# Design review: a minibinder against Cas2

The target is the CRISPR-associated endoribonuclease Cas2 from Actinomycetota: MSLDDVRRYLIAYDVSDDVRRTRVAKKLESYGDRVQYSVFVVDARPAKILRLRAELTDMINQGTDSILFCDLGTLRERASRSLDVIGQGRPITGHGPAIL

The starting design is a helical minibinder of 93 residues: SYLEREIKMLKKAIKKLIEEANKEAKKVDKKKSKEFLKKIKKYEKKFKEIEKIPLNEKTLEKAYLKLFFVKDELEDILFEVRAYKKKEKKKNN

Co-folded model of the target and the binder:
Amino acid sequence: MSLDDVRRYLIAYDVSDDVRRTRVAKKLESYGDRVQYSVFVVDARPAKILRLRAELTDMINQGTDSILFCDLGTLRERASRSLDVIGQGRPITGHGPAIL
Amino acid sequence: SYLEREIKMLKKAIKKLIEEANKEAKKVDKKKSKEFLKKIKKYEKKFKEIEKIPLNEKTLEKAYLKLFFVKDELEDILFEVRAYKKKEKKKNN
Repeated sequence: MSLDDVRRYLIAYDVSDDVRRTRVAKKLESYGDRVQYSVFVVDARPAKILRLRAELTDMINQGTDSILFCDLGTLRERASRSLDVIGQGRPITGHGPAIL
Repeated sequence: SYLEREIKMLKKAIKKLIEEANKEAKKVDKKKSKEFLKKIKKYEKKFKEIEKIPLNEKTLEKAYLKLFFVKDELEDILFEVRAYKKKEKKKNN
């Protein structure tokens, strides 16, 4: 396997059904990391992305659901750019009753 | 650094893959289960060895690449287990 074969994908889904959405999320967790509620980053060879795409297609309702695949480039290409976050995601830690 | 964060995320992905692959491998017939579990254990051992590598400017890229190869192999194993499960289910129906 060559580093030049490894690409980063941003994968976002809009799946309203709770069961299908959970299945999509669990599938994506076996391939990559969740970076937002319905957004994952997956580093993979093109063949594995095609396999992931086929698996996800079998899980969703083609009439109501959507999954976005965005190719962010190879590891070498990413040396000149980054995936950055502006602002904060949903707090995970310690929100008891809000101080505010 | 950016690469240290990527390594952290990659380690989390590998841990989840090992858990899921082991879980799925235990759901098939005893003979095939033993075969899959042995494959998973091989890469779990490699993962543990890579985790011992001190991370510094000289080792970060090498550690990332080694971890990526482990993730890639575990993904292939999980896919094989799931394909086998699907085939086994059809045969029994």

The site combines nonpolar and positively charged surfaces. In the starting model, binder helix 3 lays hydrophobic side chains against target Met1, Leu3, Val6 and Leu75, and acidic ones against target Arg45, Lys48 and Arg51. Binder helix 1 reaches target Arg8.

All structures and binding effects described here are computed, not measured. Each candidate is made from the incumbent, the best design so far, and compared with it.

## 1. Leu65 to Tyr

Binder Leu65, in helix 3, rests against target Leu3. Replacing it with tyrosine is predicted to weaken binding, so leucine stays. The candidate has no reliable modelled placement, but the larger, more polar ring may fit poorly in this arrangement of the interface.

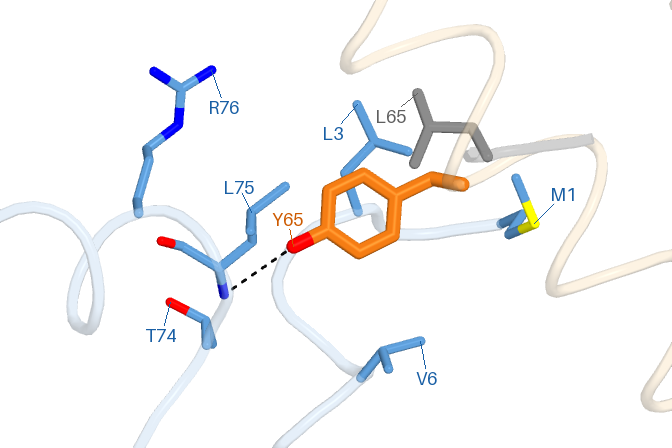
Leu65 to Tyr near target Met1, Leu3 and Val6, with the old side chain gray, the new one orange and target residues blue. These views use one predicted model apiece and draw its polar contacts as dashes; the discussion ignores those that don't recur across predictions.

## 2. Phe68 to His

Binder Phe68, one turn along helix 3, contacts target Met1, Val6, Asp43 and Ala44. Histidine here is predicted to weaken binding and is not kept. Its contacts are uncertain, though a smaller, polar ring plausibly covers this surface less well than phenylalanine.

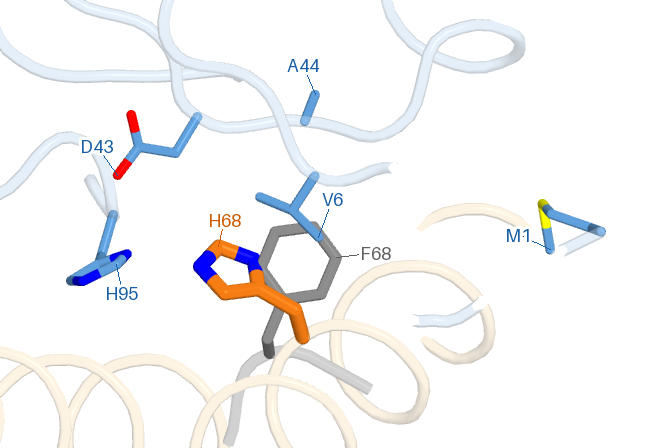
Phe68 to His among target Met1, Val6, Asp43 and Ala44.

## 3. Glu6 to Trp

In helix 1, binder Glu6 forms a salt bridge with target Arg8 while lying near the like charge of target Asp43. The prediction for tryptophan is weaker binding, and the incumbent stands. The model cannot place this candidate with confidence. Losing the salt bridge or adding bulk could each be responsible.

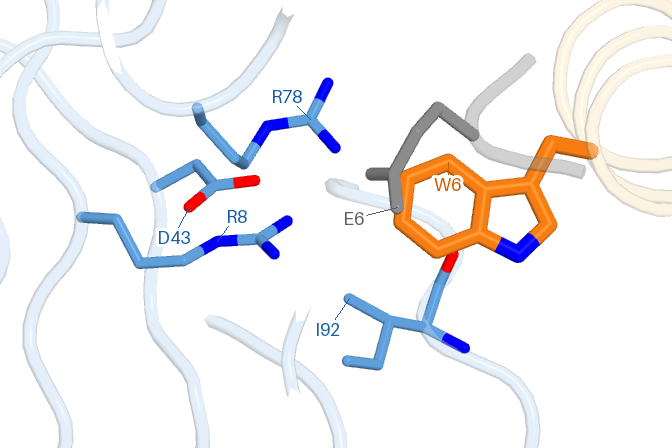
Glu6 to Trp beside target Arg8, Asp43 and Arg78.

## 4. Glu6 to Gln

Glutamine keeps roughly the shape of binder Glu6 but removes the charge facing target Arg8 and Asp43. It too is predicted to weaken binding, so glutamate remains. Although the new geometry is unclear, the result suggests that attraction to target Arg8 outweighs repulsion from Asp43, and that bulk alone is not the issue.

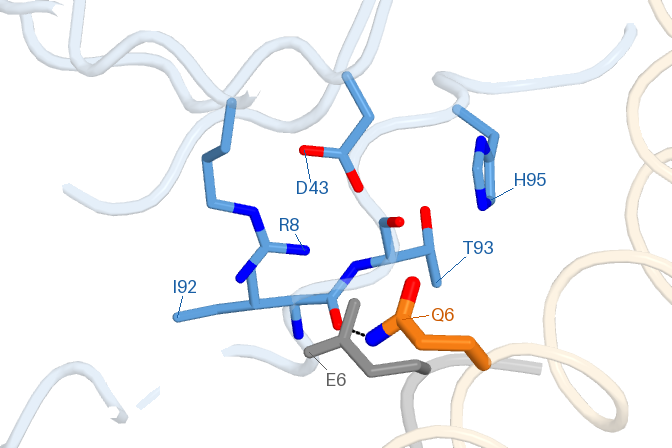
Glu6 to Gln beside target Arg8, Asp43 and His95.

## 5. Phe69 to Asp

Binder Phe69, in helix 3, only grazes target Met1. Aspartate is predicted to strengthen binding, and this candidate becomes the incumbent.

Asp69 forms a salt bridge with target Arg45, while neighbouring binder Phe68 trades its contact with target Met1 for one with that same arginine. The likely benefit is that an underused hydrophobic ring gives way to a charge that complements the target's basic patch.

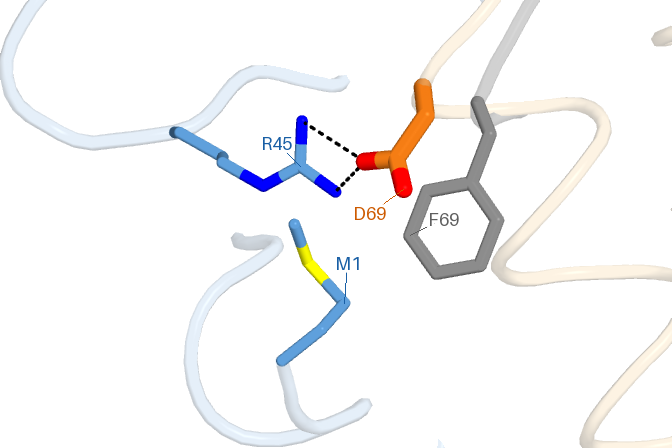
Phe69 to Asp near target Met1 and Arg45.

## 6. Tyr2 to Glu and Leu10 to Phe

Both mutations lie in helix 1. In the incumbent, binder Tyr2 contacts target Leu75 and hydrogen bonds to target Arg78, and binder Leu10 touches target His95. Together the mutations are predicted to weaken binding greatly, and neither is kept.

No dependable structure emerges. Glutamate may sacrifice useful aromatic packing, or phenylalanine may crowd the histidine, but their effects cannot be separated.

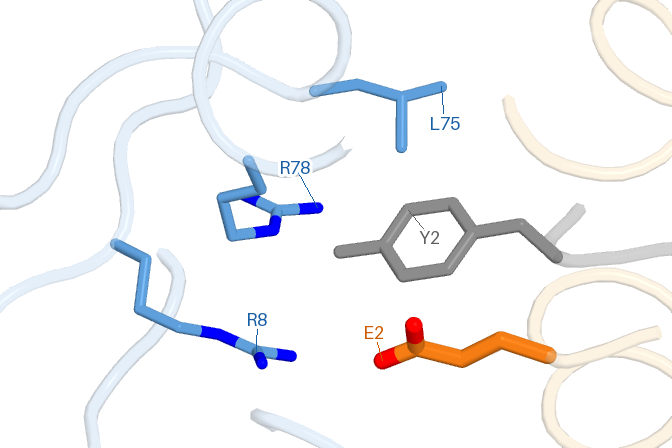
Tyr2 to Glu near target Arg8, Leu75 and Arg78.

## 7. Tyr64 to Asn

Binder Tyr64, in helix 3, lies against target Leu3 and His95. With asparagine, predicted binding weakens sharply, so tyrosine is retained. The new contacts cannot be assigned, but a short amide probably cannot supply the reach and packing surface of the ring.

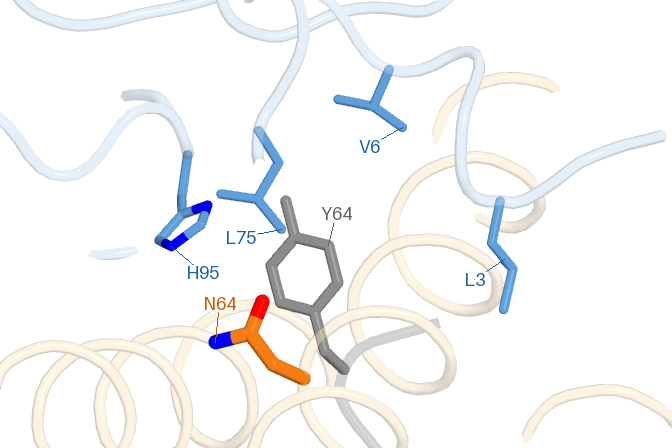
Tyr64 to Asn among target Leu3, Val6, Leu75 and His95.

## 8. Leu10 to Gln

This mutation puts a polar side chain where binder Leu10 meets target His95. It is predicted to weaken binding and is dropped. The placement is uncertain, so a preference for nonpolar contact with the histidine ring is only an inference.

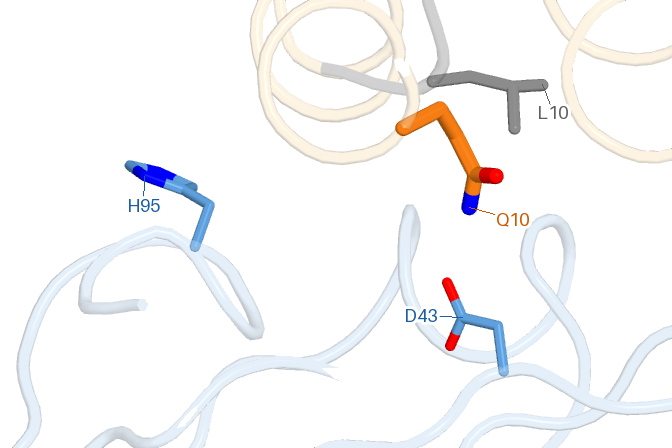
Leu10 to Gln near target Asp43 and His95.

## 9. Ala13 to Lys and Phe79 to Asn

Binder Ala13, in helix 1, touches target His95, and binder Phe79, in helix 3, leans on target Arg51 and Glu55. The pair is predicted to strengthen binding, and both mutations enter the incumbent.

Lys13 forms a salt bridge with target Asp33, and Asn79 sits against target Ser30, while binder Met9 loses contact with target Thr93. Polar side chains plausibly suit this polar edge of the site, although neither mutation can be credited alone.

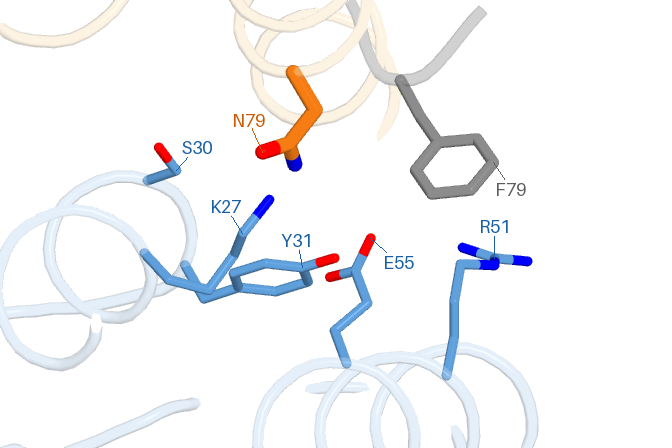
Phe79 to Asn with target Ser30, Tyr31, Arg51 and Glu55.

## 10. Glu61 to Phe and Leu65 to Trp

Binder Glu61 and Leu65, a turn apart in helix 3, both touch target Leu3, and Leu65 also meets target Ser2. The two aromatic replacements are predicted to weaken binding substantially and are discarded. The complex is not reliably modelled. Two large rings may overcrowd the target's N-terminal segment, though either could account for the loss.

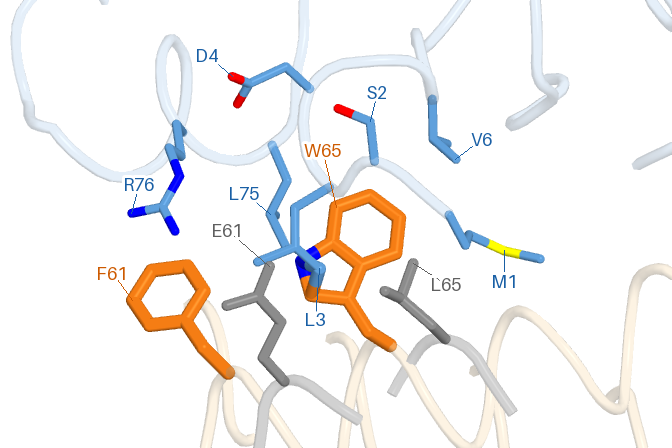
Glu61 to Phe and Leu65 to Trp near target Ser2, Leu3 and Leu75.

## 11. Leu65 to Lys and Lys71 to His

Binder Leu65 contacts target Ser2 and Leu3. Farther along helix 3, binder Lys71 hydrogen bonds to the backbone of target Asp43. Much weaker binding is predicted for this candidate, leaving the incumbent in place.

Lys65 still touches target Leu3, but His71 makes no consistent contact, and binder Arg82 loses a hydrogen bond to target Ser30. Histidine is probably too short to reach the backbone as lysine does. A charge beside the target's leucine may add to the cost.

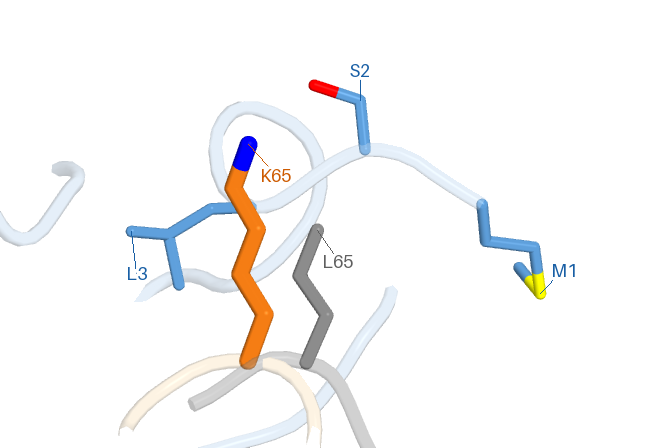
Leu65 to Lys beside target Met1, Ser2 and Leu3.

## 12. Glu6 to Trp and Asp72 to Glu

Binder Glu6 pairs with target Arg8 and touches target Leu75. Binder Asp72, in helix 3, holds target Lys48 through a salt bridge and a backbone hydrogen bond. The combination is predicted to weaken binding and is not adopted.

Trp6 lies against target Leu75 and Arg78. Glu72 keeps the backbone hydrogen bond to target Lys48 but moves its salt bridge to target Arg45, whose backbone it also hydrogen bonds. These contacts apparently fail to repay the loss of the original charge pairs. That fits the earlier Glu6 mutations, while the effect of Glu72 alone remains unknown.

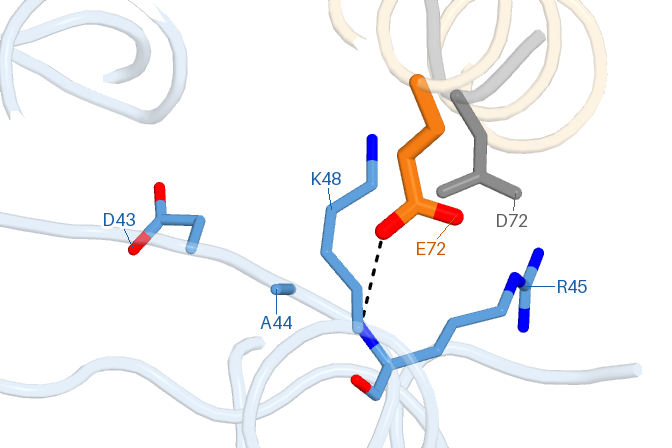
Asp72 to Glu near target Asp43, Arg45 and Lys48.

## 13. Leu65 to Glu and Arg82 to Lys

Binder Leu65 sits against target Ser2 and Leu3, and binder Arg82, late in helix 3, hydrogen bonds to target Ser30. Changing both is predicted to weaken binding severely, so neither mutation survives. With no trustworthy placement, the cause is open: a carboxylate may suit the nonpolar contact poorly, or lysine may miss the arginine's hydrogen bond.

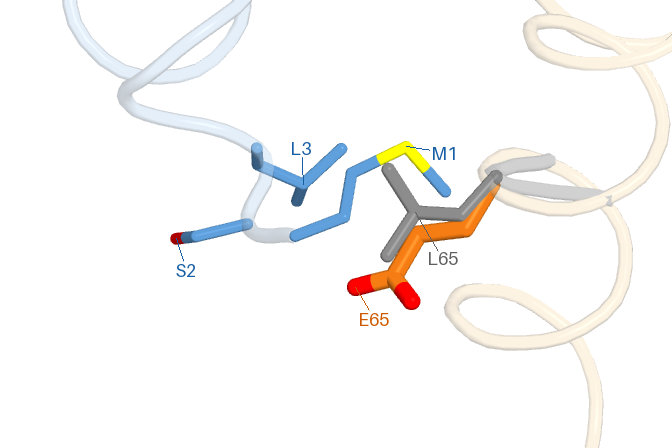
Leu65 to Glu, laid onto the incumbent's pose, beside target Met1, Ser2 and Leu3.

## 14. Ile7 to Val and Glu75 to Ser

Binder Ile7, in helix 1, has no persistent target contact, while binder Glu75, in helix 3, forms a salt bridge with target Lys48. This candidate is predicted to strengthen binding greatly and takes over as the incumbent.

Val7 also stays out of regular contact. Ser75 hydrogen bonds to the backbone of target Ser30 and nestles against target Tyr31. Elsewhere, new hydrogen bonds join binder Tyr2 to target Arg78, binder Lys13 to the backbone of target Glu29, and binder Asn79 to target Ser30. In exchange, binder Tyr64 and Phe68 leave target Leu75 and Ala44 respectively, and binder Asp72 loses its backbone hydrogen bond to target Lys48.

The small serine may let the binder settle closer to target Ser30, and the glutamate may be dispensable because binder Asp72 and Asp76 still pair with target Lys48. A contribution from Val7 cannot be excluded.

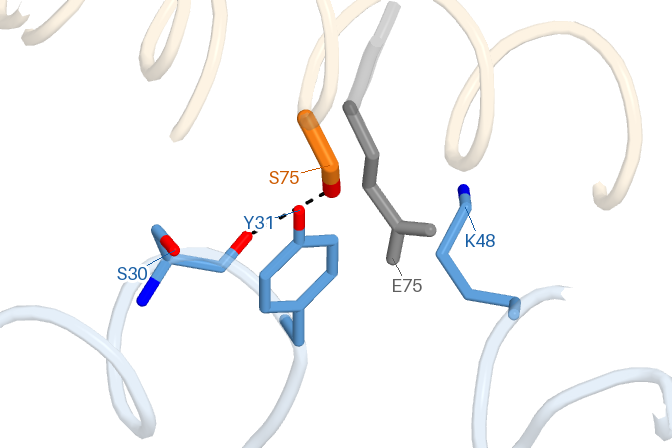
Glu75 to Ser with target Ser30, Tyr31 and Lys48.

## 15. Arg5 to Asn and Asn56 to Thr

Binder Arg5, in helix 1, just brushes target Ile99, and binder Asn56, in a loop, has no regular partner on the target. Predicted binding is essentially unchanged, so the incumbent stays.

Neither new residue makes a lasting contact, which probably explains the tolerance. Binder Tyr2 loses its contact with target Ala79, and target Tyr31 loses its packing with binder Ser75 and its hydrogen bond with binder Asn79, all without evident cost.

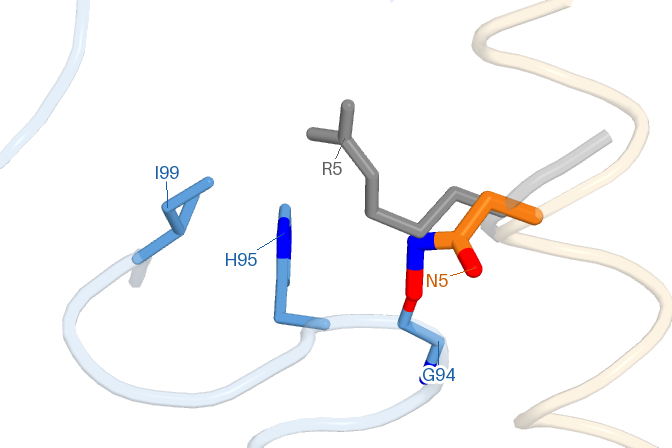
Arg5 to Asn near target Gly94, His95 and Ile99.

## 16. Lys42 to Ile

Binder Lys42 lies in helix 2, away from the target. Isoleucine is predicted to leave binding about the same and is not carried forward. It does not engage the target either. The same contacts with target Ala79 and Tyr31 disappear as in the previous candidate, which suggests that they are marginal.

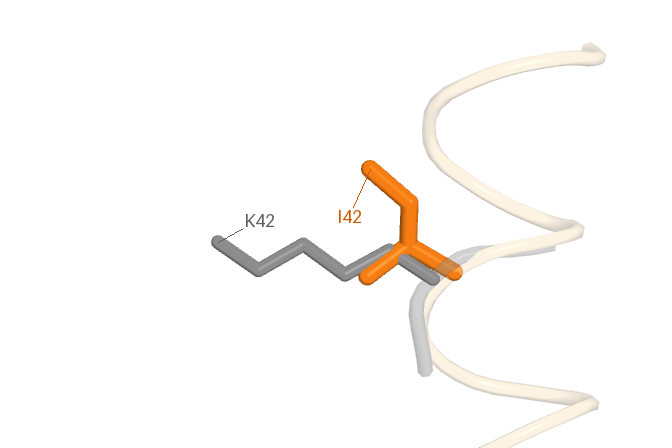
Lys42 to Ile, with no target residue close enough to be drawn.

## 17. Leu3 to Ile and Leu65 to Tyr

Binder Leu3, in helix 1, touches target Leu75, and binder Leu65 now contacts target Met1, Ser2 and Leu3. The pair is predicted neither to strengthen nor to weaken binding appreciably, and the incumbent is retained.

Ile3 keeps the contact with target Leu75, while Tyr65 hydrogen bonds to target Asp5 and lies against it and target Val6. The binder shifts: its Glu6 gains a salt bridge with target Arg78, and its Glu61 and Tyr64 reach target Arg76 and Leu75 respectively. Binder Lys13 loses its hydrogen bonds to the backbone of target Glu29 and Gly32, along with its packing against the glycine.

Gains and losses seem to balance. The contrast with the first candidate could reflect Ile3 or the mutations adopted since.

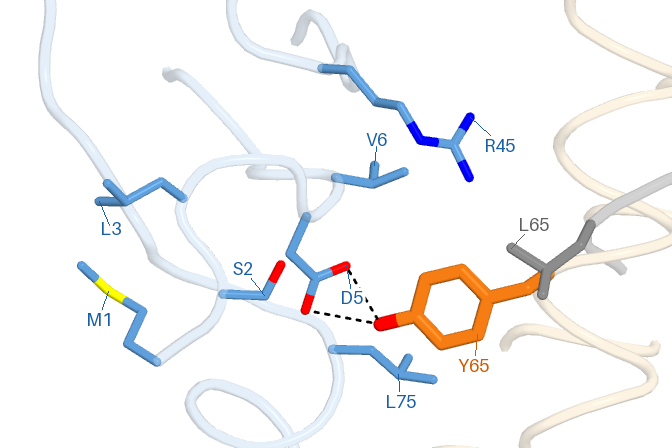
Leu65 to Tyr among target Met1, Leu3, Asp5 and Val6.

## The final design

Candidate 14 is the best overall and is predicted to bind much more strongly than the starting design. It carries Ile7 to Val, Ala13 to Lys, Phe69 to Asp, Glu75 to Ser and Phe79 to Asn, and its interface is modelled with confidence.

Its sequence is: SYLEREVKMLKKKIKKLIEEANKEAKKVDKKKSKEFLKKIKKYEKKFKEIEKIPLNEKTLEKAYLKLFDVKDELSDILNEVRAYKKKEKKKNN

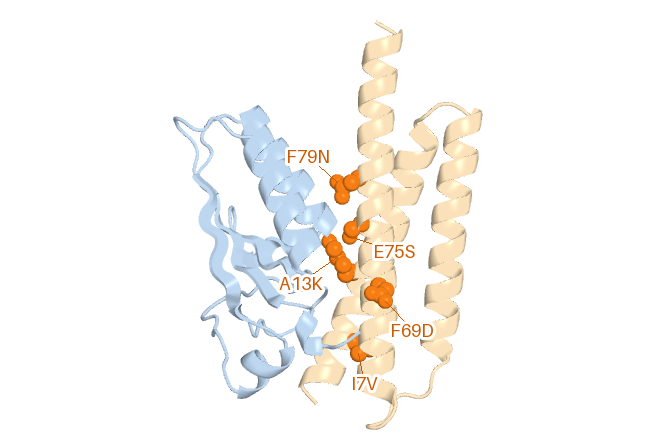
The final complex, with the target pale blue, the binder pale orange and side chains that differ from the start as orange spheres.

## What this target wants from a binder

The predictions favor a helix 3 whose chemistry changes along its length. It begins with nonpolar packing, with binder Tyr64 and Leu65 against target Leu3 and binder Phe68 against target Val6. Acids follow, as binder Asp69, Asp72 and Asp76 face target Arg45, Lys48 and Arg51, while the long binder Lys71 reaches the backbone of target Asp43. Small polar side chains at binder positions 75 and 79 then hydrogen bond around target Ser30, although each is tested only alongside another mutation.

On helix 1, the favored design keeps an acid at position 6 for target Arg8, Tyr2 against target Leu75 and Arg78, and leucine at position 10. Binder Lys13 supplies a long, positive side chain that pairs with target Glu29 in the final model.

The predictions argue against removing the charge of binder Glu6 or putting polar replacements at binder Leu10, Tyr64 and Phe68. Candidates with a charge or tryptophan at binder position 65 fare much worse, though each has a second mutation. Tyrosine there depends on context, so leucine is the safer choice. The mutations tried at binder positions 5, 42 and 56, at or beyond the rim of the interface, offer no predicted gain.